Designing an antibody against a fungal TUDOR domain

A glutamine at the very end of the target chain is met by both the heavy and light chains of the starting antibody Fv. The target is the hypervirulence associated protein TUDOR domain-containing protein from Dikarya. All structures and binding effects here come from computation rather than measurement.

Target sequence: MCDNKVTDKHENVINPGDYVGTKIRGGMHEGHVEEIIMDQKRAEEVAVKNPPKVRFKNKNGKMVAHNPSTLEINDTQ

Starting design: VH: QVQLQESGPGLVKPSQTLSLTCSFSGFSLSTPGMIVGWIRQPSGKGLEWLAHIRSSGNKYYNPSLKSRLTISKDTSKNQVSLKITSVTAADTAVYFCARGQGSNSTDDSWGQGTLVTVSS VL: DIQMTQSTSSLSASVGDRVTITCRASQSIDSAFNWYQQKPGKAVKLLIYWRRYLQSGVPSRFSGSGSGTDYTLTISSLQQEDFATYFCQQEYSIPPTFGQGTKLEIK

Predicted starting complex, target first:
Amino acid sequence: MCDNKVTDKHENVINPGDYVGTKIRGGMHEGHVEEIIMDQKRAEEVAVKNPPKVRFKNKNGKMVAHNPSTLEINDTQ
Amino acid sequence: QVQLQESGPGLVKPSQTLSLTCSFSGFSLSTPGMIVGWIRQPSGKGLEWLAHIRSSGNKYYNPSLKSRLTISKDTSKNQVSLKITSVTAADTAVYFCARGQGSNSTDDSWGQGTLVTVSS
Amino acid sequence: DIQMTQSTSSLSASVGDRVTITCRASQSIDSAFNWYQQKPGKAVKLLIYWRRYLQSGVPSRFSGSGSGTDYTLTISSLQQEDFATYFCQQEYSIPPTFGQGTKLEIK
């Protein structure tokens, strides 16, 4: 799996393809991890702040990014 | 480092039950998010996923074989077992166990496989 | 079940060649797609997961791409140790299914 390890709120390692979720104001963001942003250069390219960030497509089709420690990995099968 | 090893009977007669054991090291099924599964390959042919079990105890089976398959784990022994009932020549294959982790069943470490031949 | 089709069952190539192996899913699989390498007498090895991520320890000459139903594995400069059979896999839905394999042979 990915060499750049980040963990969810339960200390589970997050990898691209994992299904993650977090509560937000008024609902939930959840989706399959597209990319883990570890450095400032990549963060600027994808318009996120303060790496590390976990970037995923939410159910509404928009790309979102969250701190790894706010996420929870869920099984999909 | 993760290692998996399959053990099985080598030869099984038709209509009998095939029993396989996966013994592994370098990880535990007490760790959340771990998966151990079984894949088989008939000689010169493609790979067929059979089943997997998660550290949670949730079990998933290939629907085409589900009535004949039973997967179980023994977390303390670092073992996962698969039984296939009512075997025929079509069950002759190399059987692999593999580890996955996380949301999906991506098999990131495999055993070397064990050949099982079904022959009268 | 989702059918995975590798249209080429066998491919001959020389060391140093750029090699492309393709795989098509019978429906969209939303990037839940992996590549594996199999050599006789050895454990199957994961190469690429989530369509494009390189598994730890896999040489950078391997790369994956694709979306929807069409996916590719590329070896940018073929090495002697790359002669093997390559399988694609979807894990979008149960059962996870594999292509029939593409055997890469030395010319």

Numbering is sequential along each chain. Binder residues are marked heavy or light, and the others belong to the target. Each variant is built on and compared with the reference, the best design so far.

Variant heavy N104I, modelled against the target, shows a large loss in affinity. Heavy Asn104, in CDR-H3, hydrogen bonds to target Thr76 and the backbone of Gly17. Isoleucine's side chain cannot make these bonds, and it branches close to the backbone. The variant has no reliable pose, so polarity and shape cannot be separated as causes.

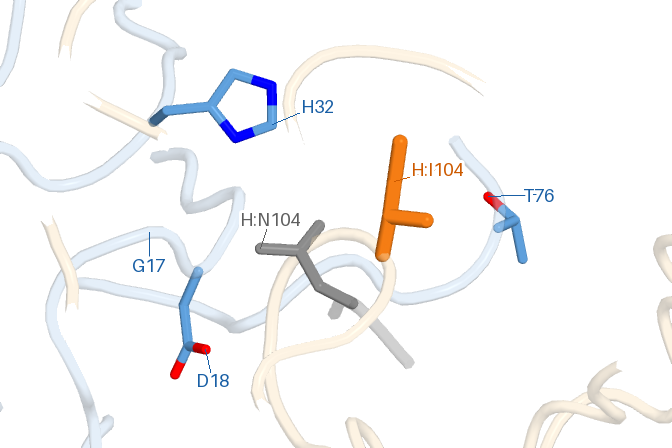
Heavy N104I near target Gly17, Asp18, His32 and Thr76, with the old side chain gray, the new one orange and target residues blue. Throughout, dashed lines are the polar contacts of just the one model drawn; the text follows the consensus of the predictions, so the two can differ.

For the light I94R variant, binding probably deteriorates sharply. Light Ile94, in CDR-L3, rests against target Gln77 and hydrogen bonds to it through its backbone, whereas arginine only grazes it. The salt bridge from heavy Arg54 to Asp75 gives way to a backbone hydrogen bond, and heavy Ser103 lets go of Thr76. The long, charged side chain seems to disturb the hold on the whole target tail.

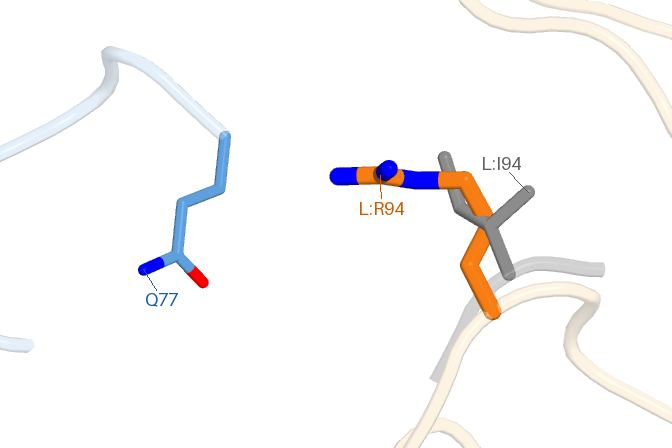
Light I94R beside target Gln77.

With heavy N104G and light Y92E, engagement with the target likely fades greatly. Glycine removes the side chain that bonds to Gly17 and Thr76, while glutamate replaces a CDR-L3 tyrosine that only brushes Gln77. No dependable pose emerges, and either swap could be responsible.

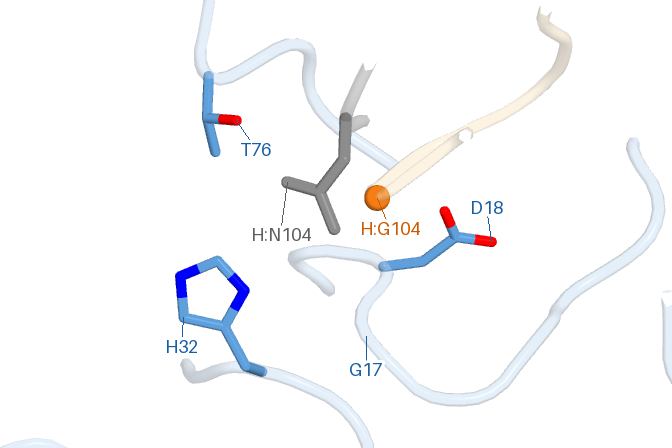
Heavy N104G, laid onto the reference pose, near target Gly17, Asp18, His32 and Thr76.

Heavy R54N yields a binder predicted to grip far less firmly than the reference. Heavy Arg54, in CDR-H2, forms a salt bridge with target Asp75 and bonds to the Gln77 backbone. Asparagine is shorter and neutral, which may explain why the variant cannot be placed with confidence.

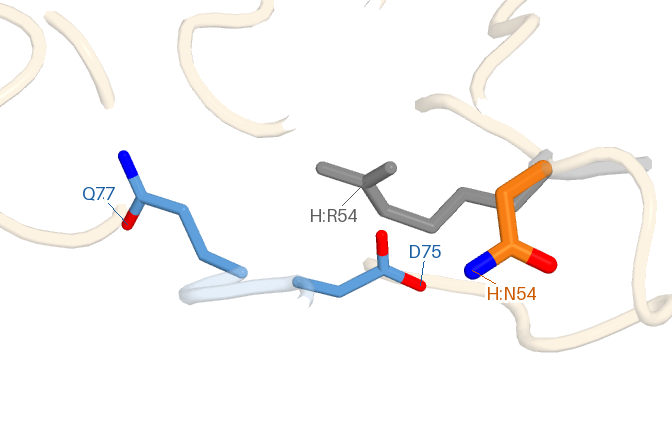
Heavy R54N, laid onto the reference pose, with target Asp75 and Gln77.

Variant heavy T106I shows a large loss in computed affinity. Heavy Thr106, in CDR-H3, lies against target Met1. Isoleucine might seem a good partner for methionine, yet its binding mode is uncertain, and the contacts do not explain why.

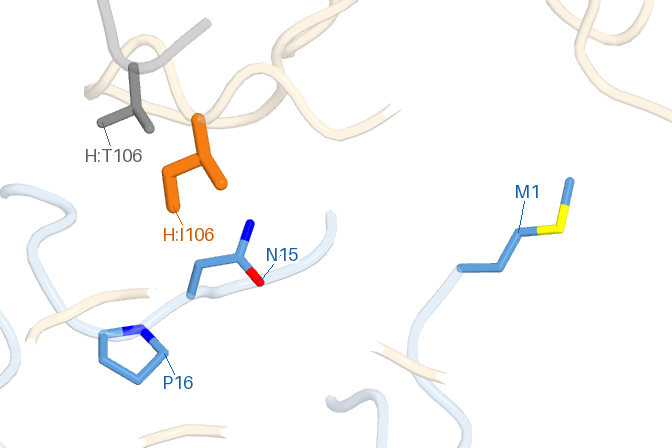
Heavy T106I near target Met1, Asn15 and Pro16.

For the variant with light W50Y and R51I, binding probably deteriorates severely. In CDR-L2, light Trp50 covers target Pro16, Gly17 and His32, and light Arg51 pairs with Glu34. The variant finds no settled pose. A smaller ring, a missing salt bridge or both could account for that.

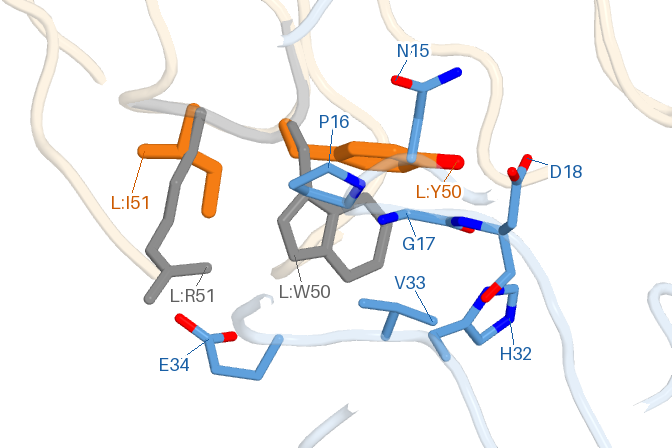
Light W50Y and R51I, laid onto the reference pose, near target Pro16, Gly17, His32 and Glu34.

With heavy G102R and D108Q, both in CDR-H3, engagement likely fades. Heavy Gly102 skims target Asp18 and Asp75, and arginine keeps only the faint Asp18 contact. Heavy Gln108 loses the aspartate's marginal touch on Met1. The pose shifts, and heavy Ser103 loses its hold on Asp18 and its bond to the Tyr19 backbone, so the cost may be indirect.

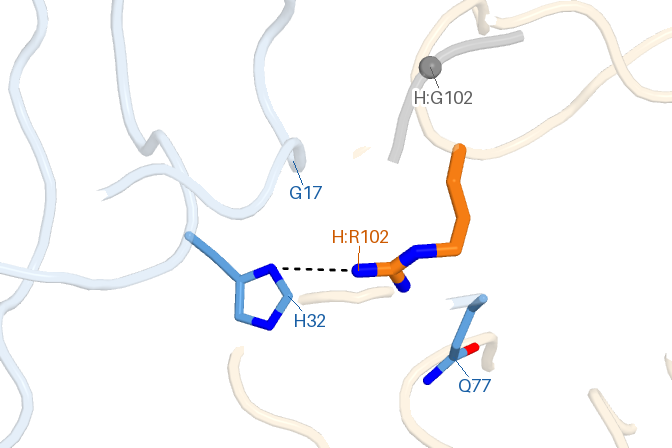
Heavy G102R, with the old binder laid onto the new pose, near target Gly17, His32 and Gln77.

Heavy Y60Q yields a binder expected to grip much less firmly. The ring of heavy Tyr60, in CDR-H2, gives target Gln77 a broad surface to lean on. Flexible glutamine presumably cannot supply this, and the variant has no trustworthy pose.

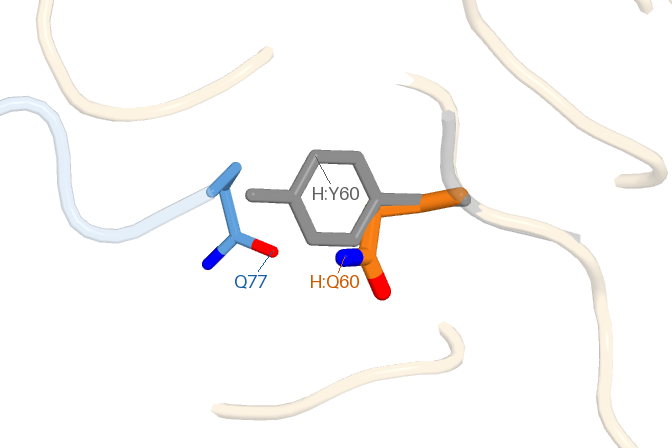
Heavy Y60Q beside target Gln77.

Variant light Y92K, modelled against the target, shows a gain in affinity. Lysine, like the tyrosine before it, only brushes Gln77, and light Gln55 loses its bond to the Met1 backbone, so the contacts do not explain the gain. A positive charge may suit the tail, which carries Asp75 and the terminal carboxylate. This variant becomes the reference.

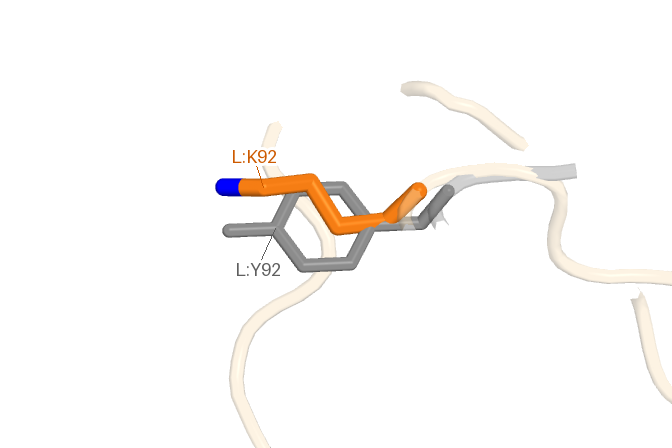
Light Y92K, with no target residue close enough to draw.

For the heavy N104L variant, binding probably improves. Leucine trades the asparagine's hydrogen bonds for packing against target Gly17. Meanwhile heavy His52 gains a bond to the Gln77 backbone, and light Ile94 loses its own bond to that residue. Since isoleucine fares badly here, shape seems to matter more than polarity: leucine, like asparagine, branches one carbon farther from the backbone. The swap is carried forward.

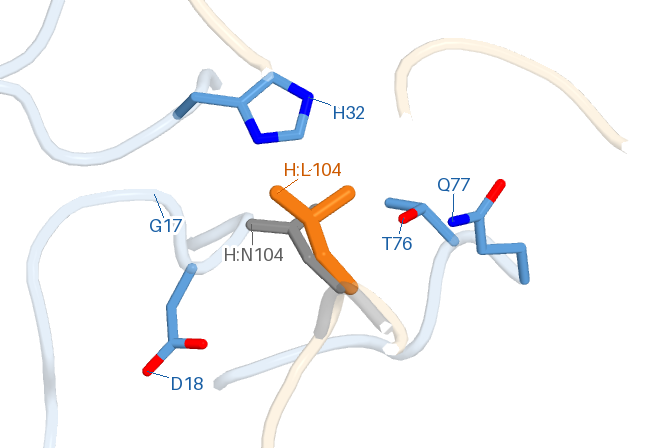
Heavy N104L near target Gly17, Asp18, His32, Thr76 and Gln77.

With heavy L104V and light Y49H, engagement likely fades steeply. Valine scarcely reaches target Gly17 and Thr76. Light His49, in the framework, keeps the tyrosine's packing on Pro16 and adds a bond to its backbone, but the bonds from heavy His52 to Gln77 and light Trp50 to Glu34 disappear. Valine is beta-branched like isoleucine, which fits the shape argument, although the histidine may share the blame.

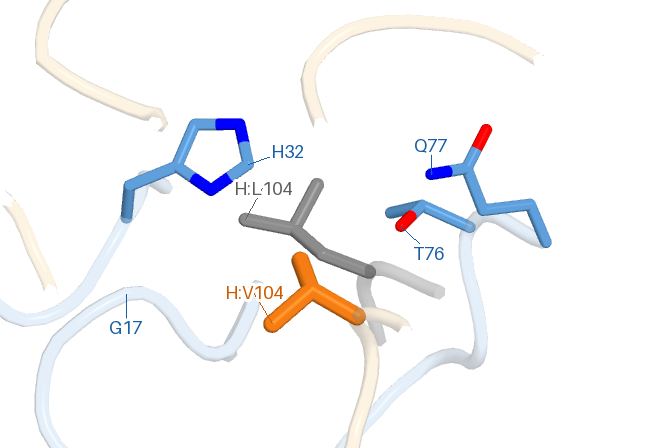
Heavy L104V near target Gly17, His32, Thr76 and Gln77.

Heavy G102A yields a binder predicted to grip far less firmly than the reference. The glycine hardly touches target Asp18 and Asp75, yet an added methyl group leaves no reliable pose. Together with the earlier arginine variant, this suggests that the loop needs glycine's small size or backbone freedom.

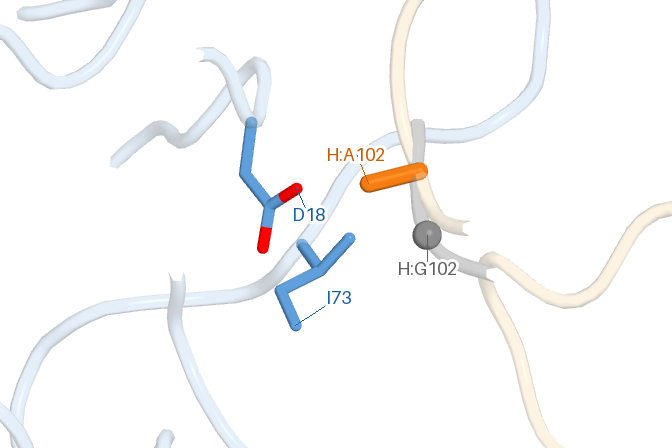
Heavy G102A near target Asp18 and Ile73.

The variant with light Y49F and E91L shows a gain in computed affinity. Light Tyr49 packs only against target Pro16 in the reference, while phenylalanine also reaches Met1 and Cys2. Heavy Gln101 now meets Met1, and light Gln55 regains its bond there. In CDR-L3, light Leu91 keeps the backbone bond to Gln77 while removing a negative charge near the tail. Either change could help, and both enter the reference.

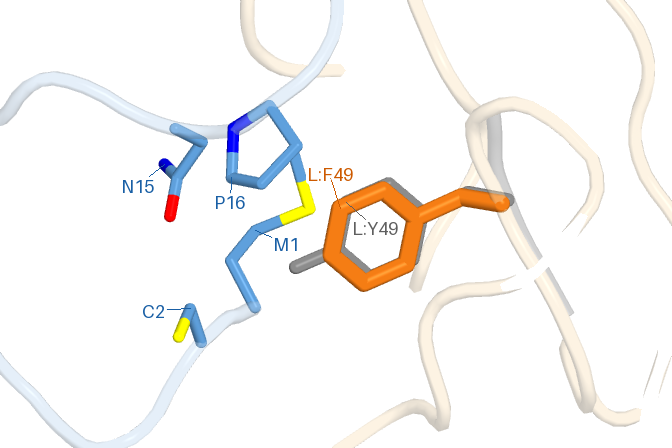
Light Y49F near target Met1, Cys2, Asn15 and Pro16.

For the light Y53K variant, binding probably deteriorates greatly. Light Tyr53, in CDR-L2, lies against target Pro16 and hydrogen bonds to the Glu34 backbone. Lysine gives no convincing pose despite the nearby acid. Aromatic rings pack well on proline, and charge apparently cannot substitute.

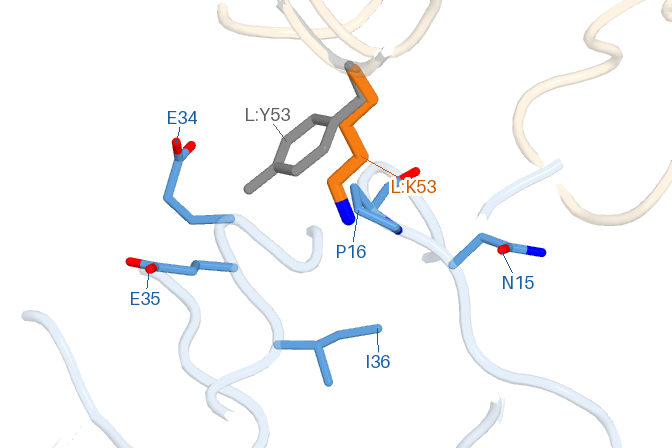
Light Y53K, laid onto the reference pose, near target Pro16, Glu34 and Glu35.

With light F49T and K92E, engagement likely fades sharply. Threonine removes the ring that covers target Met1, Cys2 and Pro16, and glutamate reverses the charge near Gln77. The binder's placement becomes uncertain. Both variants containing light Glu92 fare badly, but neither isolates it.

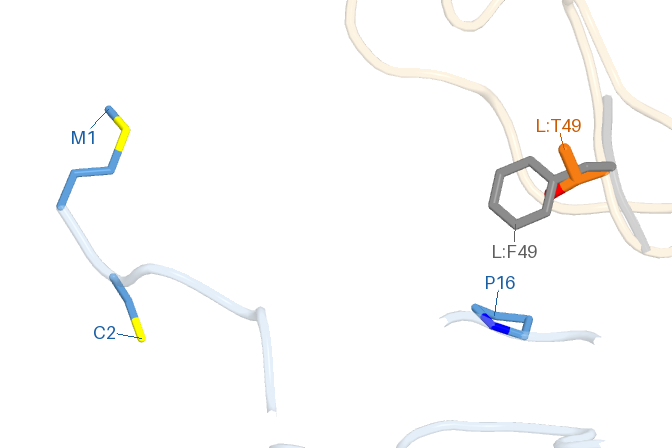
Light F49T near target Met1, Cys2 and Pro16.

Heavy D107S with light P96L yields a binder expected to grip more firmly. Neither aspartate nor serine at heavy 107, in CDR-H3, has a steady target contact, while light Leu96, in CDR-L3, adds a faint touch on Gln77 that proline lacks. Heavy Ser105 gains a bond to the Gln77 backbone, as heavy Gln101 and light Gln55 lose their Met1 contacts. The loops may settle better around the tail, though neither swap can be credited alone. Both are kept.

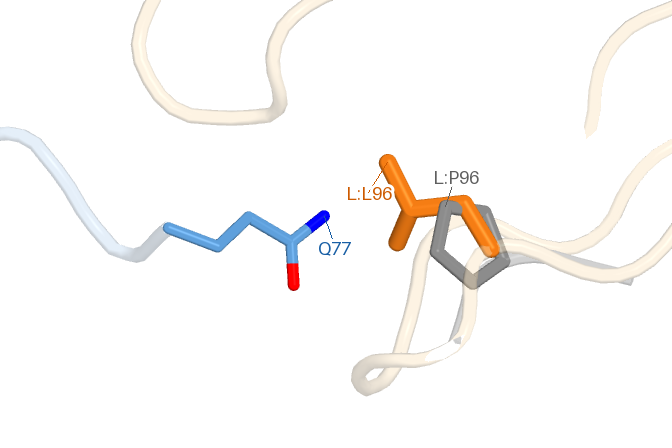
Light P96L beside target Gln77.

Variant light L54R, modelled against the target, shows essentially no change in affinity. Neither leucine nor arginine at this CDR-L2 position makes lasting contact with the target, and the reference keeps leucine.

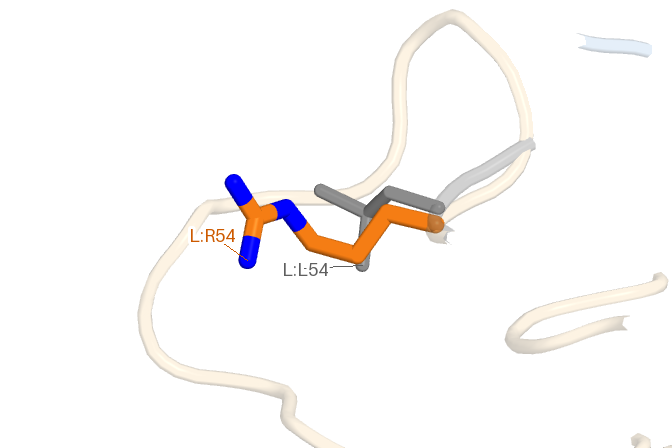
Light L54R, with no target residue near enough to show.

The best design overall carries heavy N104L and D107S with light Y49F, E91L, Y92K and P96L. It is predicted to bind far better than the start, through a confidently modelled interface.

Final design: VH: QVQLQESGPGLVKPSQTLSLTCSFSGFSLSTPGMIVGWIRQPSGKGLEWLAHIRSSGNKYYNPSLKSRLTISKDTSKNQVSLKITSVTAADTAVYFCARGQGSLSTSDSWGQGTLVTVSS VL: DIQMTQSTSSLSASVGDRVTITCRASQSIDSAFNWYQQKPGKAVKLLIFWRRYLQSGVPSRFSGSGSGTDYTLTISSLQQEDFATYFCQQLKSIPLTFGQGTKLEIK

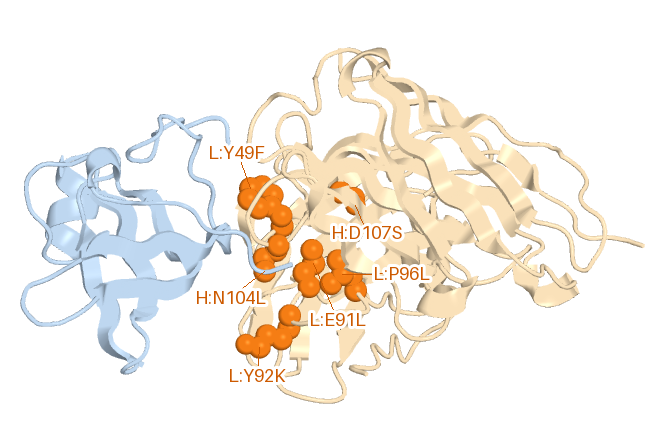
The whole final complex, with the target pale blue, the binder pale orange and side chains that differ from the start as orange spheres.

The predictions favor a binder that encloses the target's tail. Heavy Arg54 supplies a long, positive side chain for Asp75, while heavy His52, heavy Tyr60 and light Ile94 pack around Gln77, and heavy Ser105 and the light Leu91 backbone hydrogen bond to it. Nearby, lysine is favored at light 92. Removing acids at light 91 and heavy 107 may also help, though that evidence comes from paired swaps.

Around target Pro16, Gly17 and His32, the predictions favor aromatic rings at light 49, 50 and 53, with light Arg51 and Arg52 pairing with target Glu34. In CDR-H3, they favor glycine at heavy 102, threonine at heavy 106 and leucine at heavy 104, with heavy Ser103 bridging target Asp18 and Tyr19 to the tail. They argue against beta-branching at heavy 104, added bulk at heavy 102 or 106, arginine at light 94, and trading the contacting aromatic rings for smaller or flexible polar side chains.